The target is a FecR family protein from Alcaligenes xylosoxydans xylosoxydans.

Target sequence: MDMNTQTSIALRSEQPGALRVELIAGEAAFDGQSSSAALTVVAGRGSAEARGARFELRNLDGTVCVTCLSGSVRVALGNGATVLGPNQRLFYDRRGLGAVQQIDPAETSAWRQGSLVFRNTPLAEVVAEINRYRRGRVVLLDGARGASALSGRFEIRDTDKVLVQIEKAFGLSATHLPGNVVVLA

Starting minibinder: MYRLTIEYESEPGSDYATLTIRLEDENGPLQFQPLRVEVDKPITAKFEVVKENLPELVEEAKEKAKEAGIHTELIDIILNGILRQLEAAQ

In silico complex, binder last:
């Protein structure tokens, strides 16, 4: 039975207004402005907690970017914590919390306009981001070049332009295989 | 035209399920959010909504989640986030 089966589930969080979710991978946006609930989003080894805020998280292989758009967001990792105000972000990974950064509003707008913006972004992370959106997988075989950095703005719907830039910038070759697979070496 | 999919799949032997929210238009994917949520009982469920405009899509998806009794407030916050993000991009 291919069931769009409707199943009643009570939220595990039994306290009214306390919500918890984990972002396994990728990117998610949250708009809690019309809600009184506290929302905790777990990602990687840390978490972001907010009430009534607009914020976004991106989890790329355990490197997490938390961006606050309105309100405030408390980001915690291990024994450390910091609070983001509007138009601030930080990155964290298993090594710790990064510094709070002010966001260029144009960069935030690019995410909302269906663009991928890379700013000195390691190539391995660029490939991972492309793979979230692309039909067919890009495989990076040269792990040493995964740490090399790429900057640029690309449309989410045309991720193959990023591949062209990678070939040019890093001297790699793209081999196209069946199933829309691309190997960069 | 937009297609929104909300899908639950319980993790074996745990109190958790994977909740996947996927939004597409005729040109391909726009959003993909794999989330992990705590559930009282194992669940496997899938909802799909197809609409020509995003606000109607979001409202119908909220109604389906409400009818199913599944993380209604969390789903509202997530779907509002998607709507605000894509409206700002227009």

Every structure here is a computed model, and whether a change strengthens, weakens or preserves binding is likewise calculated, not measured.

## Pro34 and His71

Is this binder improved by changing proline 34 to lysine and histidine 71 to asparagine? It appears not; predicted binding worsens sharply. In the starting design, binder Pro34 lies in the third strand and forms a backbone hydrogen bond with target Ile24, while the loop residue His71 only grazes target Leu11. The mutant has no reliable placement on the target, so we cannot tell which change is responsible.

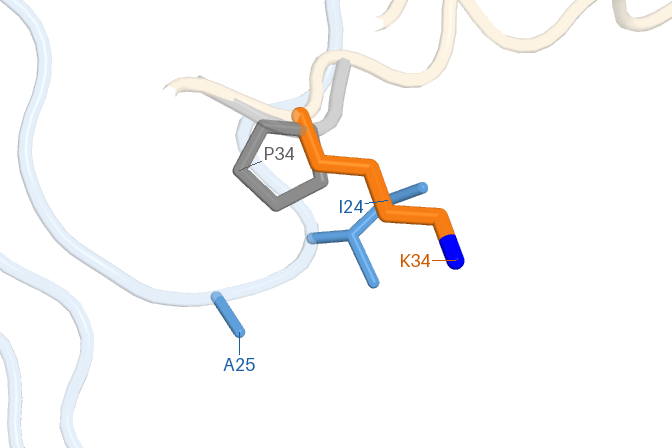
Proline 34 to lysine, overlaid on the baseline pose near target Ile24 and Ala25, with the old side chain gray, the new one orange and target residues blue. Here and below, any dashes link polar atoms that lie close in one sampled model; only those that persist from model to model count as bonds in the text.

## Phe47 and Glu67

Is binding lost with phenylalanine 47 to isoleucine and glutamate 67 to asparagine? Yes, it is predicted to decline steeply, and the complex cannot be modelled with confidence. Neither binder residue, in the fourth strand and first helix respectively, touches the target consistently. Contacts do not explain this result, though the binder's own fold may suffer.

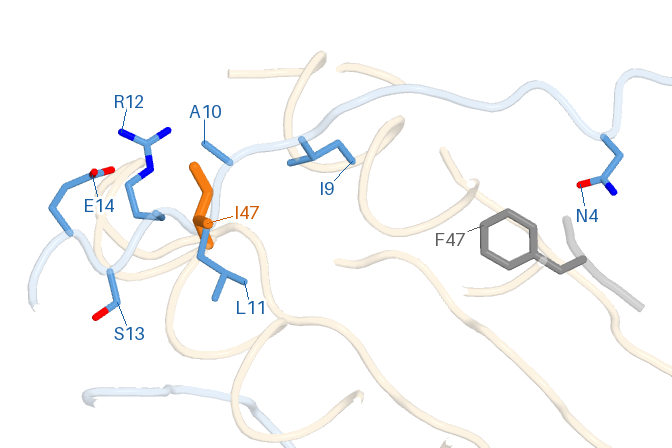
Phenylalanine 47 to isoleucine, overlaid on the baseline pose, with target Asn4 and Ile9 through Glu14.

## Pro34 and Ile43

Are proline 34 to alanine and isoleucine 43 to threonine likely to harm binding? No, they are predicted to help, and this mutant becomes the baseline.

Proline has no backbone NH to donate, whereas alanine does, and binder Ala34 now bonds to the backbones of both Ile24 and Ala25 on the target. The pose shifts, and binder Phe32 settles against target Ala25 and Gly26 and gains a backbone bond to Glu27. In the fourth strand, binder Thr43 gives up isoleucine's contact with target Ile9. Better strand pairing plausibly explains the gain, although the two changes are not tested apart.

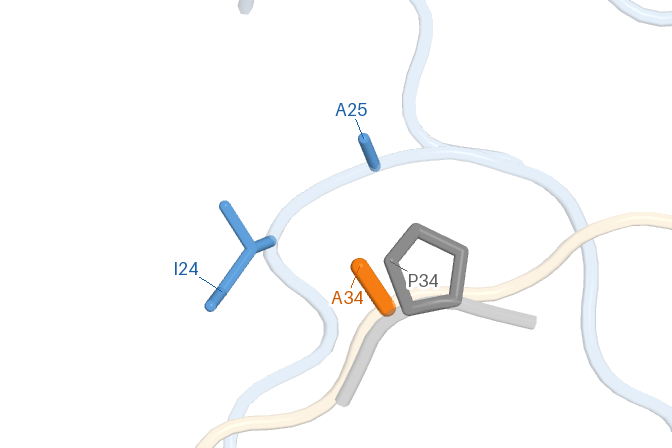
Proline 34 to alanine beside target Ile24 and Ala25.

## Phe32 and Ala89

With phenylalanine 32 to isoleucine and alanine 89 to isoleucine, does the binder hold on as well as before? No, it is predicted to hold less well. The ring of binder Phe32 rests against target Ala25, Gly26 and Arg132, but isoleucine only brushes Glu27. The pose shifts, and binder Ala34 loses its bond to target Ala25. Binder position 89, ending the second helix, has little contact to lose, so the missing ring is the likelier cause.

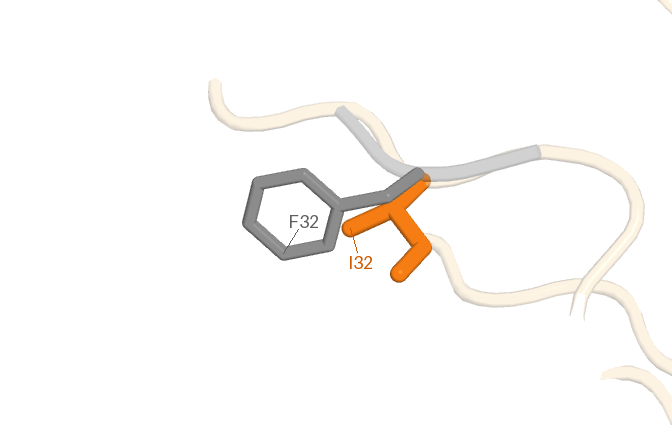
Phenylalanine 32 to isoleucine, with the old binder overlaid on the new pose and no target residue near enough to draw.

## Asp40 and Ile82

Do aspartate 40 to tryptophan and isoleucine 82 to tyrosine make a better or a worse binder? A much worse one, by prediction. Binder Asp40, in a loop, lightly touches target Arg12, and Ile82, in the second helix, skims target Ala29. The mutant docks differently: Trp40 finds no lasting partner, and Tyr82 hydrogen-bonds to the backbone of target Met3. Perhaps the original arrangement cannot accommodate one or both rings.

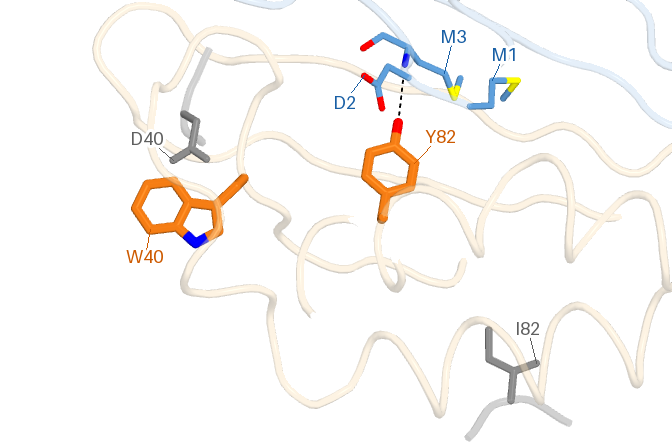
Aspartate 40 to tryptophan and isoleucine 82 to tyrosine, with the old binder overlaid on the new pose, and target Met1, Asp2 and Met3.

## Ala34 and Leu74

How do alanine 34 to valine and leucine 74 to histidine affect the favourability of binding? In the model it drops a long way. Binder Val34 keeps both backbone bonds and adds contact with target Ile24 and Ala25, while His74, in the second helix, meets target Val21 as leucine does. However, the binder's Phe32 loses target Ala25, its Glu73 loses a hydrogen bond to target Ser35, and its Ile77 loses target Gly32. Valine may crowd the strand, or polar histidine may suit a greasy spot poorly.

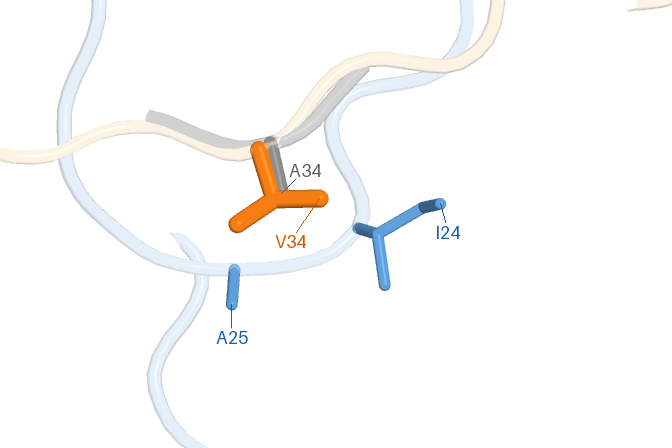
Alanine 34 to valine beside target Ile24 and Ala25.

## Leu30 and Ala34

Do leucine 30 to glutamine and alanine 34 to glutamine improve the binder? It appears not; computed binding is far weaker. Binder position 30, in the third strand, trades a faint contact with target Arg157 for faint ones with Tyr133 and Ile156. Binder Gln34 keeps the backbone bonds and leans on target Ile24 and Ala25, and binder Ala89 gains a backbone bond to target Arg112. These contacts offer no clear reason for the decline, though extra bulk at 34 again accompanies a loss.

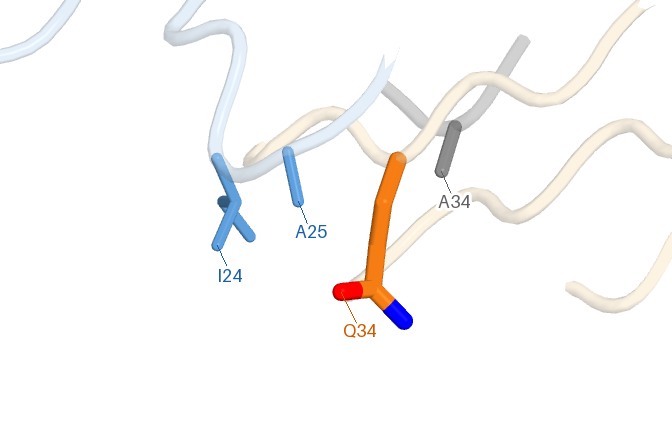
Alanine 34 to glutamine beside target Ile24 and Ala25.

## Asp40 and Pro42

Is binding lost when we change aspartate 40 to glutamine and proline 42 to serine? Yes, a large loss is predicted, and no dependable pose emerges. Of these two binder loop residues, Asp40 only grazes target Arg12 and Pro42 has no regular partner. The contacts say little, but aspartate and proline often stabilize turns, so the loop's shape may matter.

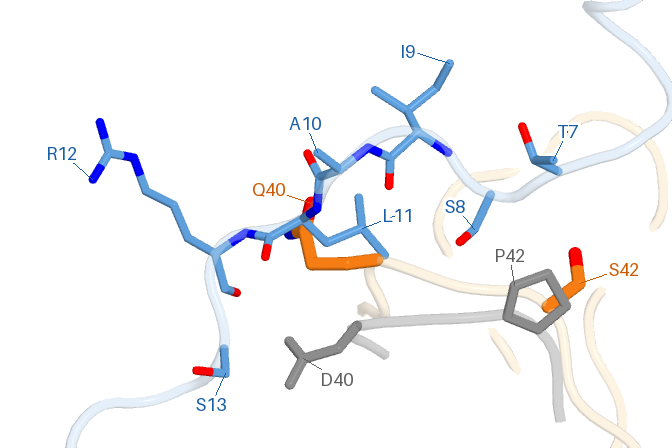
Aspartate 40 to glutamine and proline 42 to serine, overlaid on the baseline pose, with target Thr7 through Ser13.

## Thr18 and Gln85

Should we expect harm from threonine 18 to isoleucine and glutamine 85 to arginine? No, the prediction is a benefit, and both changes enter the baseline.

In the binder's second strand, Thr18 hardly reaches target Ile24, whereas Ile18 makes a hydrophobic contact with it. In the second helix, binder Gln85 lies against target Ala29 and Trp111; arginine keeps Ala29, leaves Trp111 and forms a salt bridge with target Glu27. Binder Glu24 and His71 also gain contact with target Arg135 and Leu19, respectively. Both changes suit their partners chemically, so either or both may be responsible.

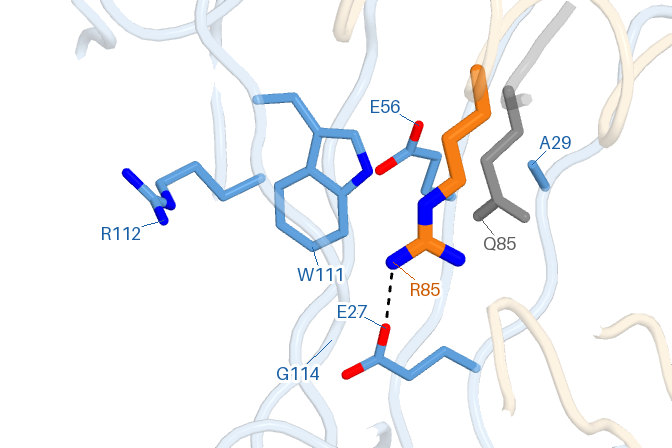
Glutamine 85 to arginine among target Glu27, Ala29, Glu56, Trp111, Arg112 and Gly114.

## Gln31 and Glu38

Does the binder hold on as well after glutamine 31 to glutamate and glutamate 38 to proline? No, its modelled grip is far weaker. Binder Gln31 hydrogen-bonds to the backbone of target Glu27, while Glu38, further along the same strand, has no consistent contact. The mutant adopts another pose, with Glu31 just reaching target Asn4 and Thr5, and Pro38 just reaching Leu11. Glutamate lacks glutamine's hydrogen-bond donor, and proline may distort the strand.

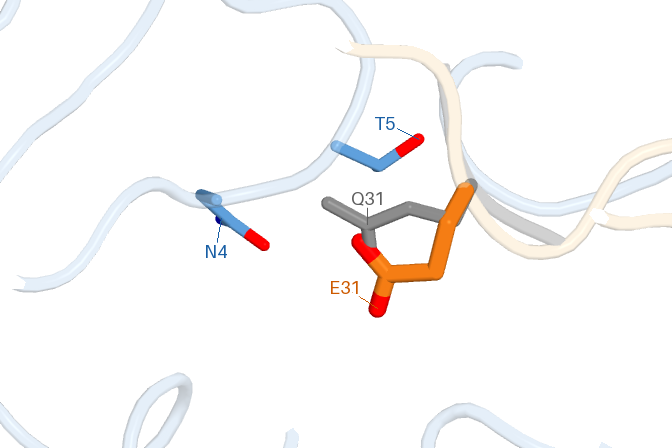
Glutamine 31 to glutamate, with the old binder overlaid on the new pose, near target Asn4 and Thr5.

## Phe32 and Gln33

Is the binder better or worse for phenylalanine 32 to tyrosine and glutamine 33 to glutamate? It is predicted to be much worse, with no trustworthy docking. In the baseline, binder Phe32 nestles among target Ala25, Gly26, Arg132 and Tyr133, and binder Gln33 rests on target Ala28. The added hydroxyl may not fit, or the new negative charge may be unwelcome near target Glu27.

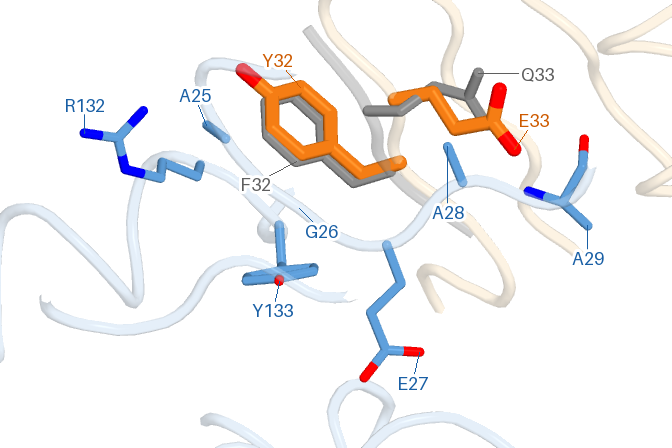
Phenylalanine 32 to tyrosine and glutamine 33 to glutamate, overlaid on the baseline pose, with target Ala25 through Ala29, Arg132 and Tyr133.

## Arg36 and Glu73

What do arginine 36 to glutamine and glutamate 73 to aspartate do to the favourability of binding? It falls greatly in the calculation. Binder Arg36, in the third strand, holds target Glu22 by both a backbone bond and a salt bridge, and lies against Ile24. Glutamine keeps all but the side-chain hold on Glu22. Binder Glu73 hydrogen-bonds to target Ser35, which the shorter aspartate only brushes.

The pose shifts and new contacts appear, including a salt bridge from binder Asp15 to target Arg12, but they apparently cannot make up for the lost charge pairing and reach.

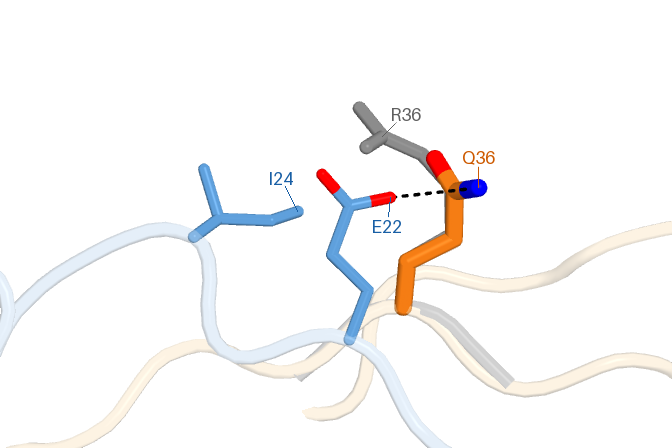
Arginine 36 to glutamine, with the old binder overlaid on the new pose, beside target Glu22 and Ile24.

## Gln31 and Arg84

Is the binder improved by glutamine 31 to glutamate together with arginine 84 to tyrosine? It appears not; predicted binding worsens. Binder Glu31 again lacks the hydrogen bond to target Glu27. Binder Arg84, in the second helix, forms a salt bridge with target Asp31 while sitting near the like charge of Arg54. Tyrosine removes that repulsion and touches target Arg54 and Leu69, but gives up the bridge. Binder Ile18 and Glu24 also lose contact with target Ile24 and Arg135. The lost polar bonds probably outweigh the relief.

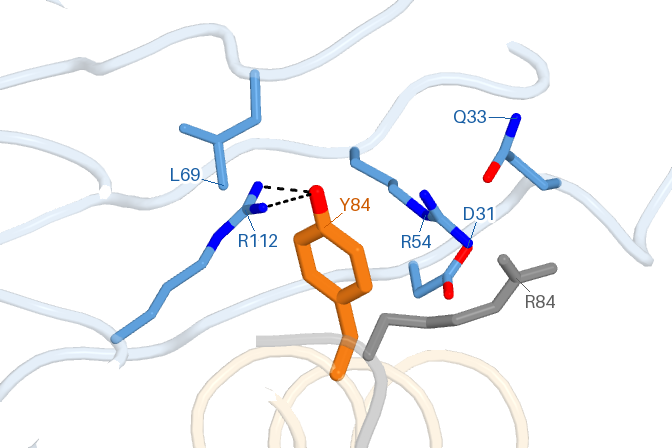
Arginine 84 to tyrosine among target Asp31, Gln33, Arg54, Leu69 and Arg112.

## Ala34 and Arg36

Do we lose binding with alanine 34 to arginine and arginine 36 to alanine? Yes, the predicted decline is severe. The binder's strand leaves target Glu22, Ile24 and Ala25 for a different site, where Arg34 makes backbone bonds with target Thr7 and Ile9, and Ala36 with Ile9 and Leu11. Backbone bonds can form with many stretches of chain, so the small residue at 34 and the salt bridge at 36 may help select the partner.

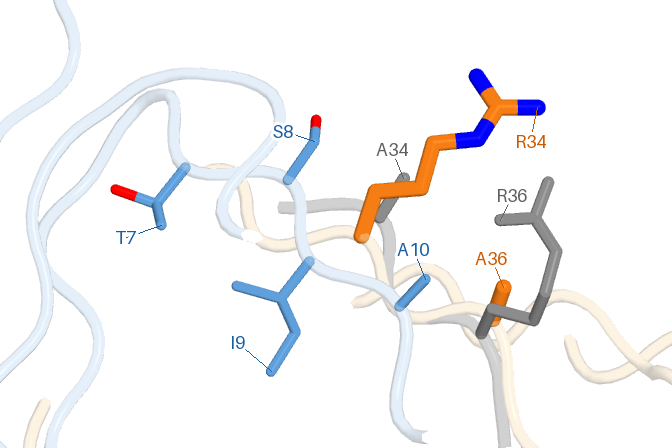
Alanine 34 to arginine and arginine 36 to alanine, with the old binder overlaid on the new pose, along target Thr7 through Ala10.

## Arg36 and Arg84

Are arginine 36 to tyrosine and arginine 84 to valine likely to be harmful? Yes, the model suggests they are very harmful. The binder's salt bridges to target Glu22 and Asp31 both vanish. In a shifted pose, binder Tyr36 still touches target Ile24 but bonds to the backbones of Ile9 and Leu11, and Val84 only skims target Arg112. Binder Glu24 also parts from target Arg135. Neutral side chains seem poor substitutes opposite these acidic residues.

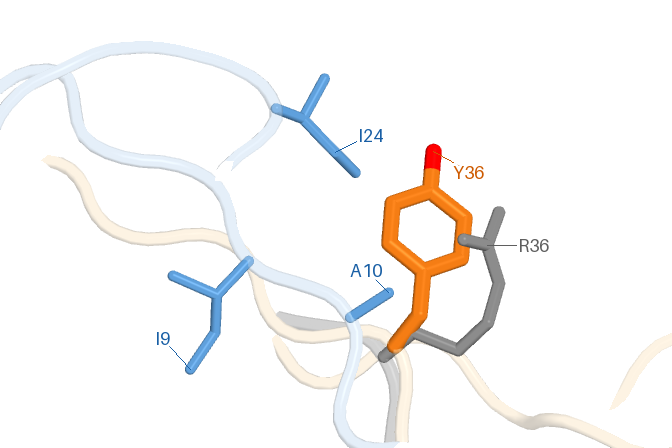
Arginine 36 to tyrosine, with the old binder overlaid on the new pose, near target Ile9, Ala10 and Ile24.

## Asn27 and Gly81

With asparagine 27 to leucine and glycine 81 to aspartate, is the target held as well as before? No, the predicted hold is far poorer, and no convincing complex forms. Binder Asn27, in a loop, lightly touches target Arg157. Binder Gly81 marks where the second helix passes close to target Ala29, Phe30 and Asp31. Aspartate would plausibly add both crowding and repulsion there, though leucine may contribute too.

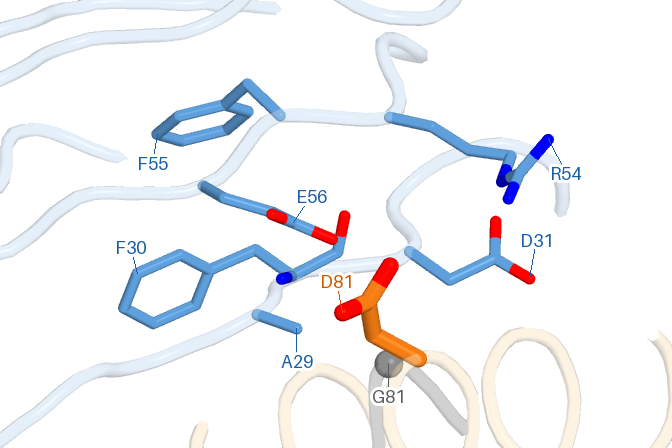
Glycine 81 to aspartate, overlaid on the baseline pose, with target Ala29, Phe30, Asp31, Arg54, Phe55 and Glu56.

## What this target wants

The best design carries threonine 18 to isoleucine, proline 34 to alanine, isoleucine 43 to threonine and glutamine 85 to arginine. It is predicted to bind far better than the starting design, through a confidently modelled interface.

Final sequence: MYRLTIEYESEPGSDYAILTIRLEDENGPLQFQALRVEVDKPTTAKFEVVKENLPELVEEAKEKAKEAGIHTELIDIILNGILRRLEAAQ

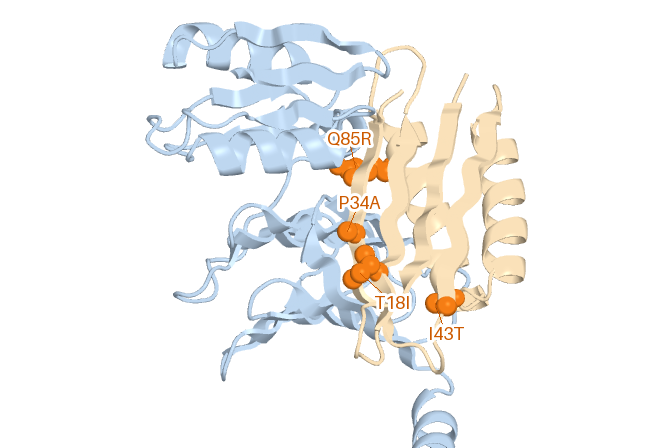
The whole final complex, with the target pale blue, the binder pale orange and the side chains that differ from the start as orange spheres.

Since every mutant pairs two changes, preferences at single positions are inferences. The predictions favor a binder strand that pairs with the target from Glu22 to Glu27. It wants glutamine at 31 to donate a hydrogen bond, phenylalanine at 32 to sit against target Ala25, Gly26, Arg132 and Tyr133, a small residue with a free NH at 34, and arginine at 36 for target Glu22. Alongside it, a hydrophobic residue at binder position 18 meets target Ile24, and binder Glu24 and Asp25 pair with target Arg135 and Arg157.

On the binder's second helix, the predictions favor a glutamate at 73 that reaches target Ser35, nonpolar side chains at 74, 77 and 78 against target Val21 and Phe30, glycine at 81, and arginines at 84 and 85 for target Asp31 and Glu27. They argue against bulk at binder position 34, acids at 31, 33 or 81, and removing the arginines at 36 and 84. They also counsel care with binder residues such as Asp40, Pro42 and Phe47, which make little or no contact but may support the shape that binds.